Engineer: The target is a nickel-type superoxide dismutase maturation protease from Cyanophyceae, possibly one domain of it: MVLWLLRQRRRFRVVGASMLPLLEPGVEVLIDPSAYRQQRPQPGDLVVADHPRQPGLLLIKWVVYVDADGCFLQGLNAMESTDSRKFGLVPWAGLVGQVVCRLP

The starting binder is a nanobody: QVQLVETGGGLVQAGGSLRLSCAASGNISSPYVMGWFRQAPGKQRELVAAIINVGSTIYADSVKGRFTISRDNTKGSVYLQMNSLKPEDTAVYYCAALLFTPSGYFYNYWGRGTQVTVSS

How does it sit?

Analyst: Structures and outcomes here are computed rather than measured, with each substitution's effect inferred from the predicted interface. Numbering is sequential along each chain.

In CDR3, Phe100 nestles among target Leu22, Leu23, Leu46, Val99, Cys101 and Arg102, while binder Gly104 and Phe106 form backbone hydrogen bonds with target Arg102 and Val100. Binder Val33, Phe37, Leu47, Ala50, Ile58 and Leu98 surround target Trp62.

Engineer: Which is predicted to bind more tightly, the Tyr105Arg variant or the starting design?

Analyst: Neither; they look equivalent. The CDR3 tyrosine rests against target Val100 and Cys101, whereas arginine only grazes them, so that packing seems dispensable. The starting design remains the current lead.

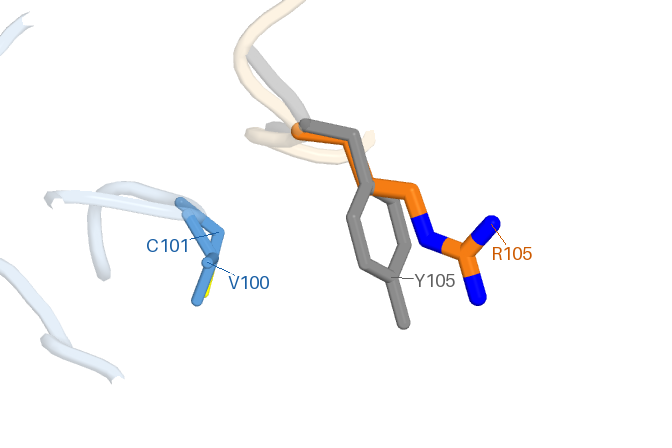
Tyr105Arg beside target Val100 and Cys101, with the old side chain gray, the new one orange and target residues blue. These views use one predicted model apiece and draw its polar contacts as dashes; a bond that most other predictions lack is treated as absent in the text.

Engineer: Does Asn53Phe with Val54Leu favour binding or disfavour it?

Analyst: The prediction disfavours it, so both are dropped. The original CDR2 residues only brush target Pro21. The variant cannot be placed reliably, so its contacts offer no explanation.

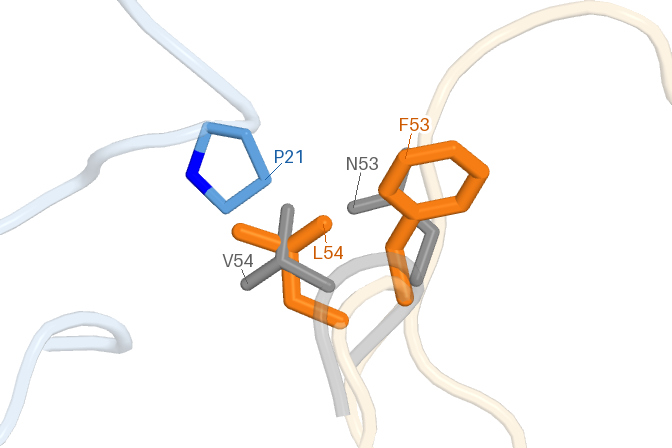
Asn53Phe and Val54Leu near target Pro21.

Engineer: I need a binder at least as good as the current lead. Does Phe100Tyr clear that bar?

Analyst: No, it is predicted to fall far short, and Phe100 stays. The variant has no dependable binding geometry. Phenylalanine occupies a largely nonpolar pocket on the target, where an added hydroxyl may be costly to bury.

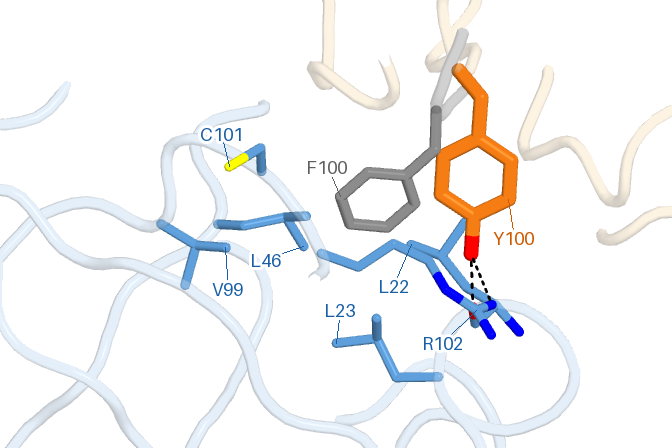
Phe100Tyr among target Leu22, Leu23, Leu46, Val99, Cys101 and Arg102.

Engineer: Does Asn108Arg make the association less stable?

Analyst: No, modelled stability is about the same. This CDR3 asparagine hardly reaches target Gly44 and Asp45. Arginine packs against Gly44, forms a salt bridge with Asp45, and hydrogen-bonds to target Gln42 and the Pro43 backbone. The extra contacts bring no evident gain, and it is not kept.

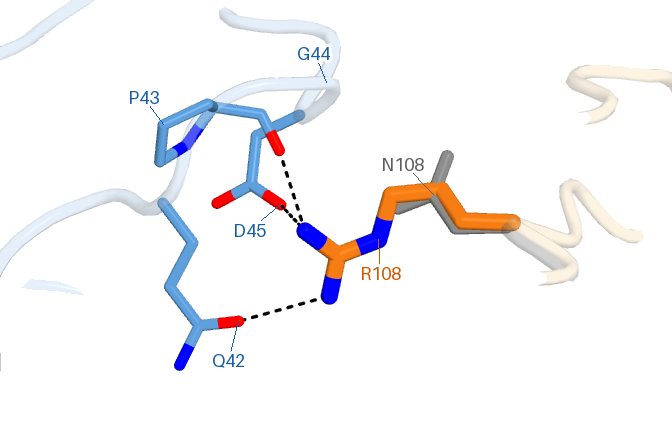
Asn108Arg beside target Gln42, Pro43, Gly44 and Asp45.

Engineer: Would Val33Ile, Ile52Ala and Ile58Leu together leave binding unaffected?

Analyst: Yes, predicted binding is essentially unaffected. In CDR1, residue 33 trades target Trp62 for Pro21. In CDR2, Ala52 keeps target Pro21 but loses Leu76, while Leu58 keeps target Trp62 and adds Ala78. These nonpolar exchanges may offset one another. The current lead stands.

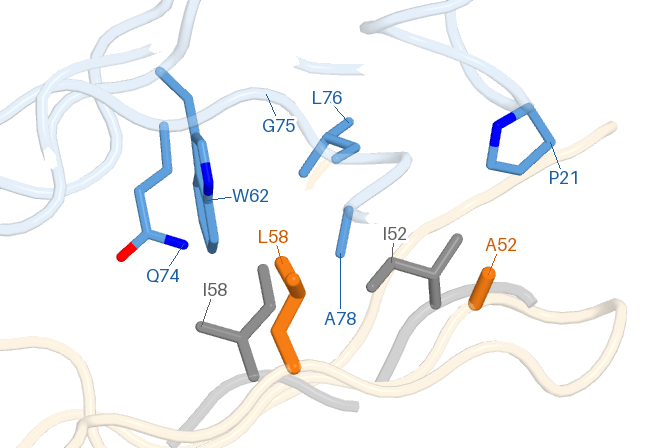
Ile58Leu and Ile52Ala with target Pro21, Trp62, Leu76 and Ala78.

Engineer: Compare Asn108Lys with the current lead: which binds more tightly?

Analyst: The variant is predicted to, and it becomes the current lead. Where asparagine made only glancing contact, lysine lies against target Gly44, hydrogen-bonds to the Pro43 backbone and forms a salt bridge with Asp45. A positive charge plausibly suits this spot, but arginine makes similar contacts without benefit, and the contacts don't explain the difference.

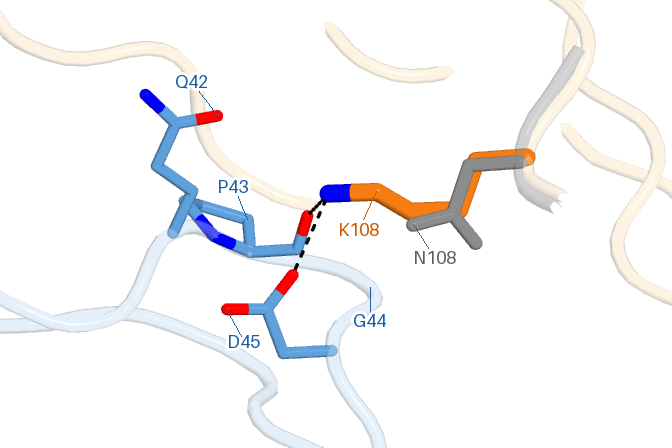
Asn108Lys beside target Gln42, Pro43, Gly44 and Asp45.

Engineer: Do Val33Ala, Ala50Gly and Gly104Thr together favour binding or disfavour it?

Analyst: They strongly disfavour it in the prediction, and none is kept. In the current lead, Val33 meets target Leu76, Ala50 skims target Trp62, and Gly104 bonds to the target Arg102 backbone. No reliable arrangement emerges for the variant. Lost packing or an awkward branched threonine could contribute, but their effects can't be separated.

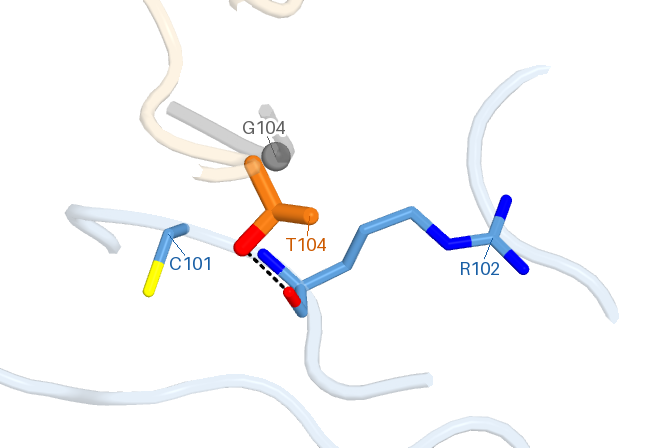
Gly104Thr near target Cys101 and Arg102.

Engineer: Is the variant with Ala50Gly and Tyr105Leu at least as good as the current lead?

Analyst: No, its predicted binding falls short, so it is set aside. Gly50 loses alanine's light contact with target Trp62, and Leu105 scarcely reaches target Val100 and Cys101, where tyrosine packed. Arginine loosened that same packing harmlessly, which casts some suspicion on the flexible glycine without isolating it.

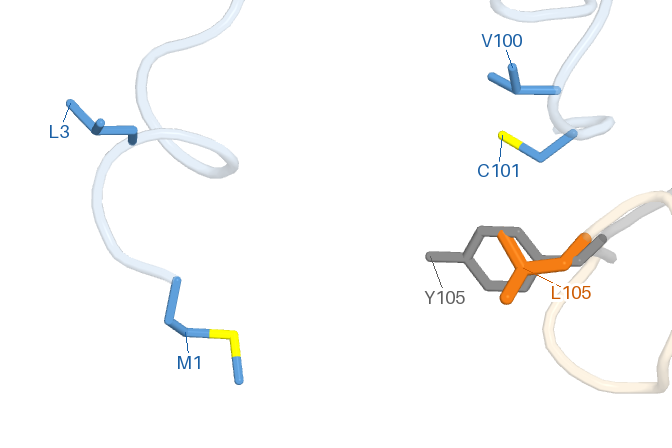
Tyr105Leu with target Met1, Leu3, Val100 and Cys101.

Engineer: Do Ile58Gln and Gly104Leu make the association less stable?

Analyst: No, the modelled association becomes more stable, and both enter the current lead. Residue 58 exchanges packing against target Trp62 for hydrogen bonds to Gln74 and the backbones of Gly75 and Leu76, polar groups suited to an amide. Leu104 keeps the backbone bond and adds packing against target Arg102 and Pro104. Binder Leu47 also regains its starting backbone bond with target Val64. Either substitution could be responsible.

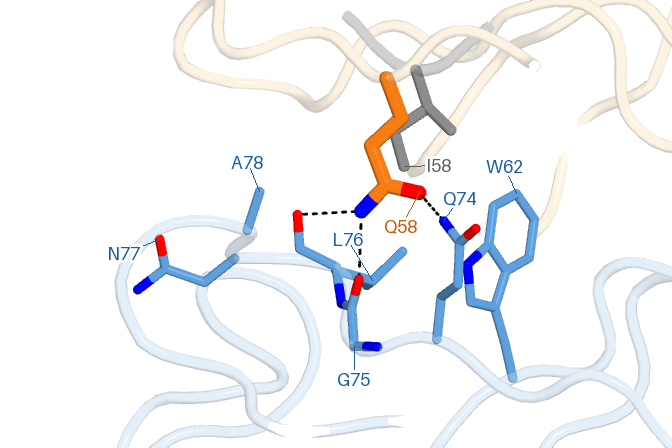
Ile58Gln near target Trp62, Gln74, Gly75 and Leu76.

Engineer: Is it true that Tyr32Thr with Leu99Gly would leave binding unaffected?

Analyst: No, binding is expected to rise, and both carry forward. By this stage Tyr32 in CDR1 has no consistent target contact, whereas threonine settles against target Pro21 and Leu22. CDR3 residue 99 only brushes Leu22 either way. Smaller side chains may let the loops reseat, although binder Phe100 loses contact with target Leu46 and Val99.

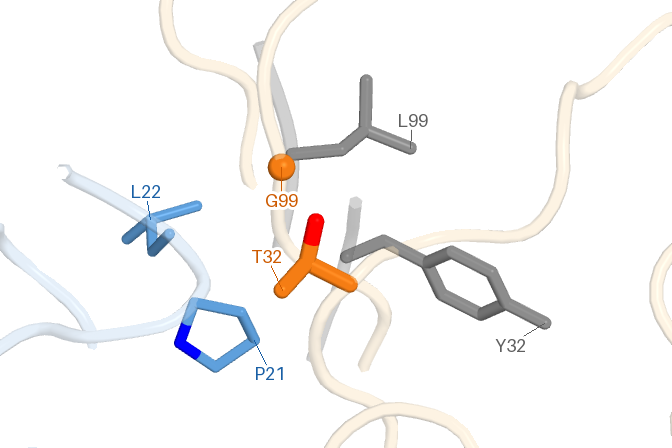
Tyr32Thr and Leu99Gly beside target Pro21 and Leu22.

Engineer: Which binds more tightly, the current lead or a variant with Phe100Ile and Leu104Gly?

Analyst: The current lead does, as modelled, so it stays. Isoleucine retains target Leu22 and Arg102 but loses Leu23 and Cys101, suggesting it underfills the pocket. Gly104 keeps the backbone bond while giving up packing against target Arg102 and Pro104, so both positions lose contact.

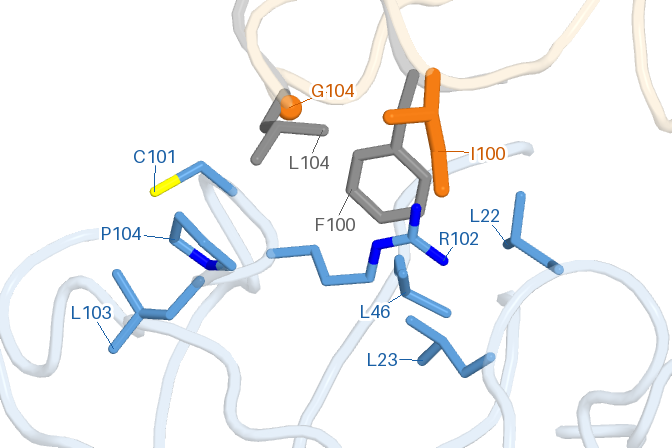
Phe100Ile and Leu104Gly with target Leu22, Leu23, Cys101, Arg102 and Pro104.

Engineer: Does Leu104Gly with Phe106Leu favour binding or disfavour it?

Analyst: The pair is predicted to disfavour it and is dropped. Residue 104 again loses its packing. Leu106 preserves phenylalanine's contact with target Leu46 and backbone bond to Val100, but binder Leu98 loses target Gly44 and Trp62, and binder Tyr105 loses target Val100. The aromatic ring may help position its neighbours.

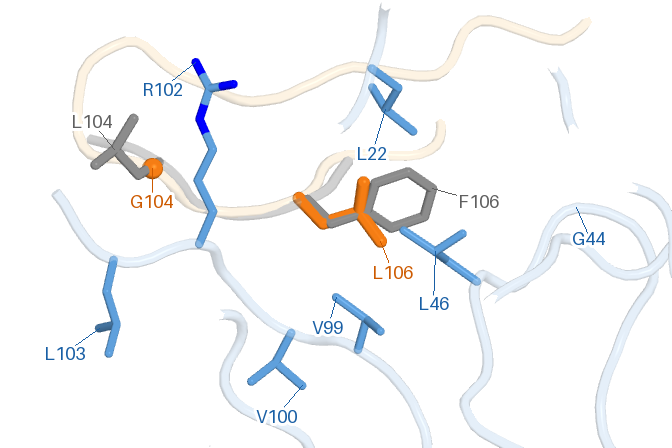
Phe106Leu and Leu104Gly with target Gly44, Leu46, Val100 and Arg102.

Engineer: Does a variant with Ile28Thr, Leu104Gly and Tyr105Ile at least equal the current lead?

Analyst: Yes, it matches it in predicted binding, without replacing it. CDR1 residue 28 makes no lasting target contact either way. Gly104 sheds leucine's packing, Ile105 only skims target Val100 and Cys101, and binder Phe100 recovers target Leu46. Since Leu104Gly is tolerated here, Phe100Ile and Phe106Leu look the likelier causes of the preceding losses.

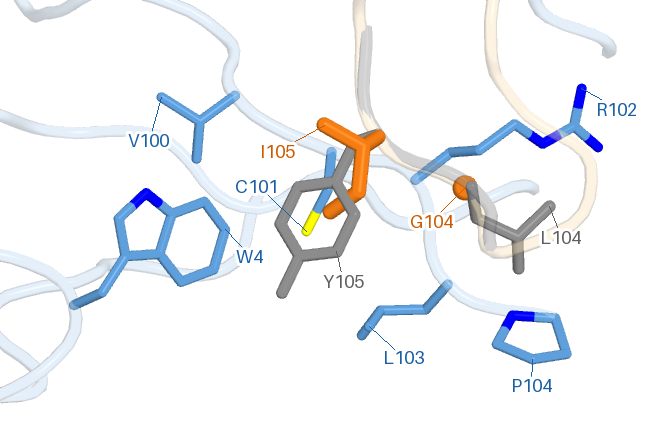
Leu104Gly and Tyr105Ile near target Val100, Cys101, Arg102 and Pro104.

Engineer: Do Ile52Ala, Val54Asn and Leu104Gly make the association less stable?

Analyst: No, computed stability rises, and this variant becomes the current lead. Ala52 gives up target Leu76 but keeps Pro21, which Asn54 now also meets, where valine had no steady partner. Gly104 retains only its backbone bond, and binder Phe100 regains target Leu46 and Val99. Better seating of that ring may help, though no single substitution can take the credit.

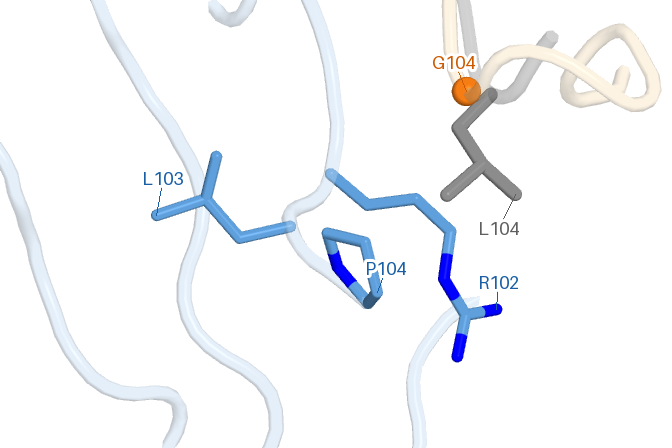
Leu104Gly beside target Arg102, Leu103 and Pro104.

Engineer: Would Gly99Arg with Phe100Glu leave binding unaffected?

Analyst: No, predicted binding drops, and neither is kept. Arg99 loses glycine's faint contact with target Leu22. Glu100 forms a salt bridge with target Arg102 but forfeits the ring's packing, and binder Leu98 shifts from target Gly44 and Trp62 to Leu46. A charge pair seems a poor exchange for filling this pocket.

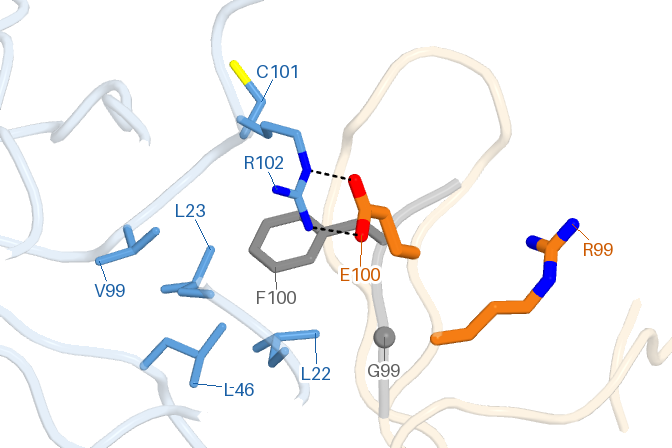
Phe100Glu and Gly99Arg with target Leu22, Leu23, Leu46 and Arg102.

Engineer: Compare the variant carrying Ala52Phe, Phe100Trp and Gly104Glu with the current lead: which binds more tightly?

Analyst: The current lead is predicted to, and it stands. Phe52 adds contact with target Leu76, while binder Val33 trades Leu76 for Trp62. Trp100 hydrogen-bonds to the target Leu22 backbone but loses Val99, and Glu104 adds packing and a salt bridge with target Arg102. The larger rings may fit less well, but the contacts don't settle the cause.

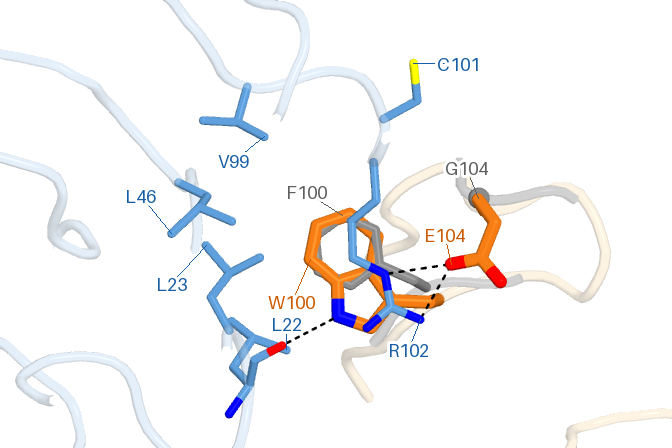
Phe100Trp and Gly104Glu with target Leu22, Val99, Cys101 and Arg102.

Engineer: Which design is best overall?

Analyst: The one carrying Tyr32Thr, Ile52Ala, Val54Asn, Ile58Gln, Leu99Gly and Asn108Lys, with residue 104 back to glycine. Its interface is confidently modelled, and it is predicted to bind far better than the start: QVQLVETGGGLVQAGGSLRLSCAASGNISSPTVMGWFRQAPGKQRELVAAIANNGSTQYADSVKGRFTISRDNTKGSVYLQMNSLKPEDTAVYYCAALGFTPSGYFYKYWGRGTQVTVSS

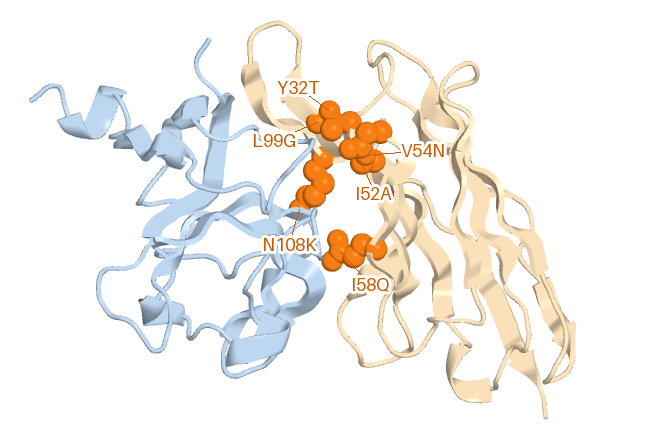
The final complex, with the target pale blue, the binder pale orange and side chains that differ from the start as orange spheres.

Engineer: What does this target want from a binder?

Analyst: The predictions favour phenylalanine at binder position 100, in the pocket lined by target Leu22, Leu23 and Leu46. Every variant replacing it fares worse, though only tyrosine appears alone. They also favour retaining Phe106, with the backbone bonds from binder positions 104 and 106; the side chains at 104 and 105 seem more negotiable. Nonpolar binder Phe37, Leu47, Ala50 and Leu98 cover target Trp62.

Lysine at binder position 108, facing target Asp45, is the only isolated gain, and arginine does not reproduce it. Compact Thr32, Ala52 and Asn54 near target Pro21 are favoured within combinations, as are Gly99 and Gln58, although the glutamine's hydrogen bonds are not evident in the final complex.

The predictions discourage a hydroxyl, a charge or a different size at binder position 100, bulkier nonpolar residues at 53 and 54 together, and the combinations containing Ala50Gly. An extra salt bridge or hydrogen bond is not enough reason to expect tighter binding.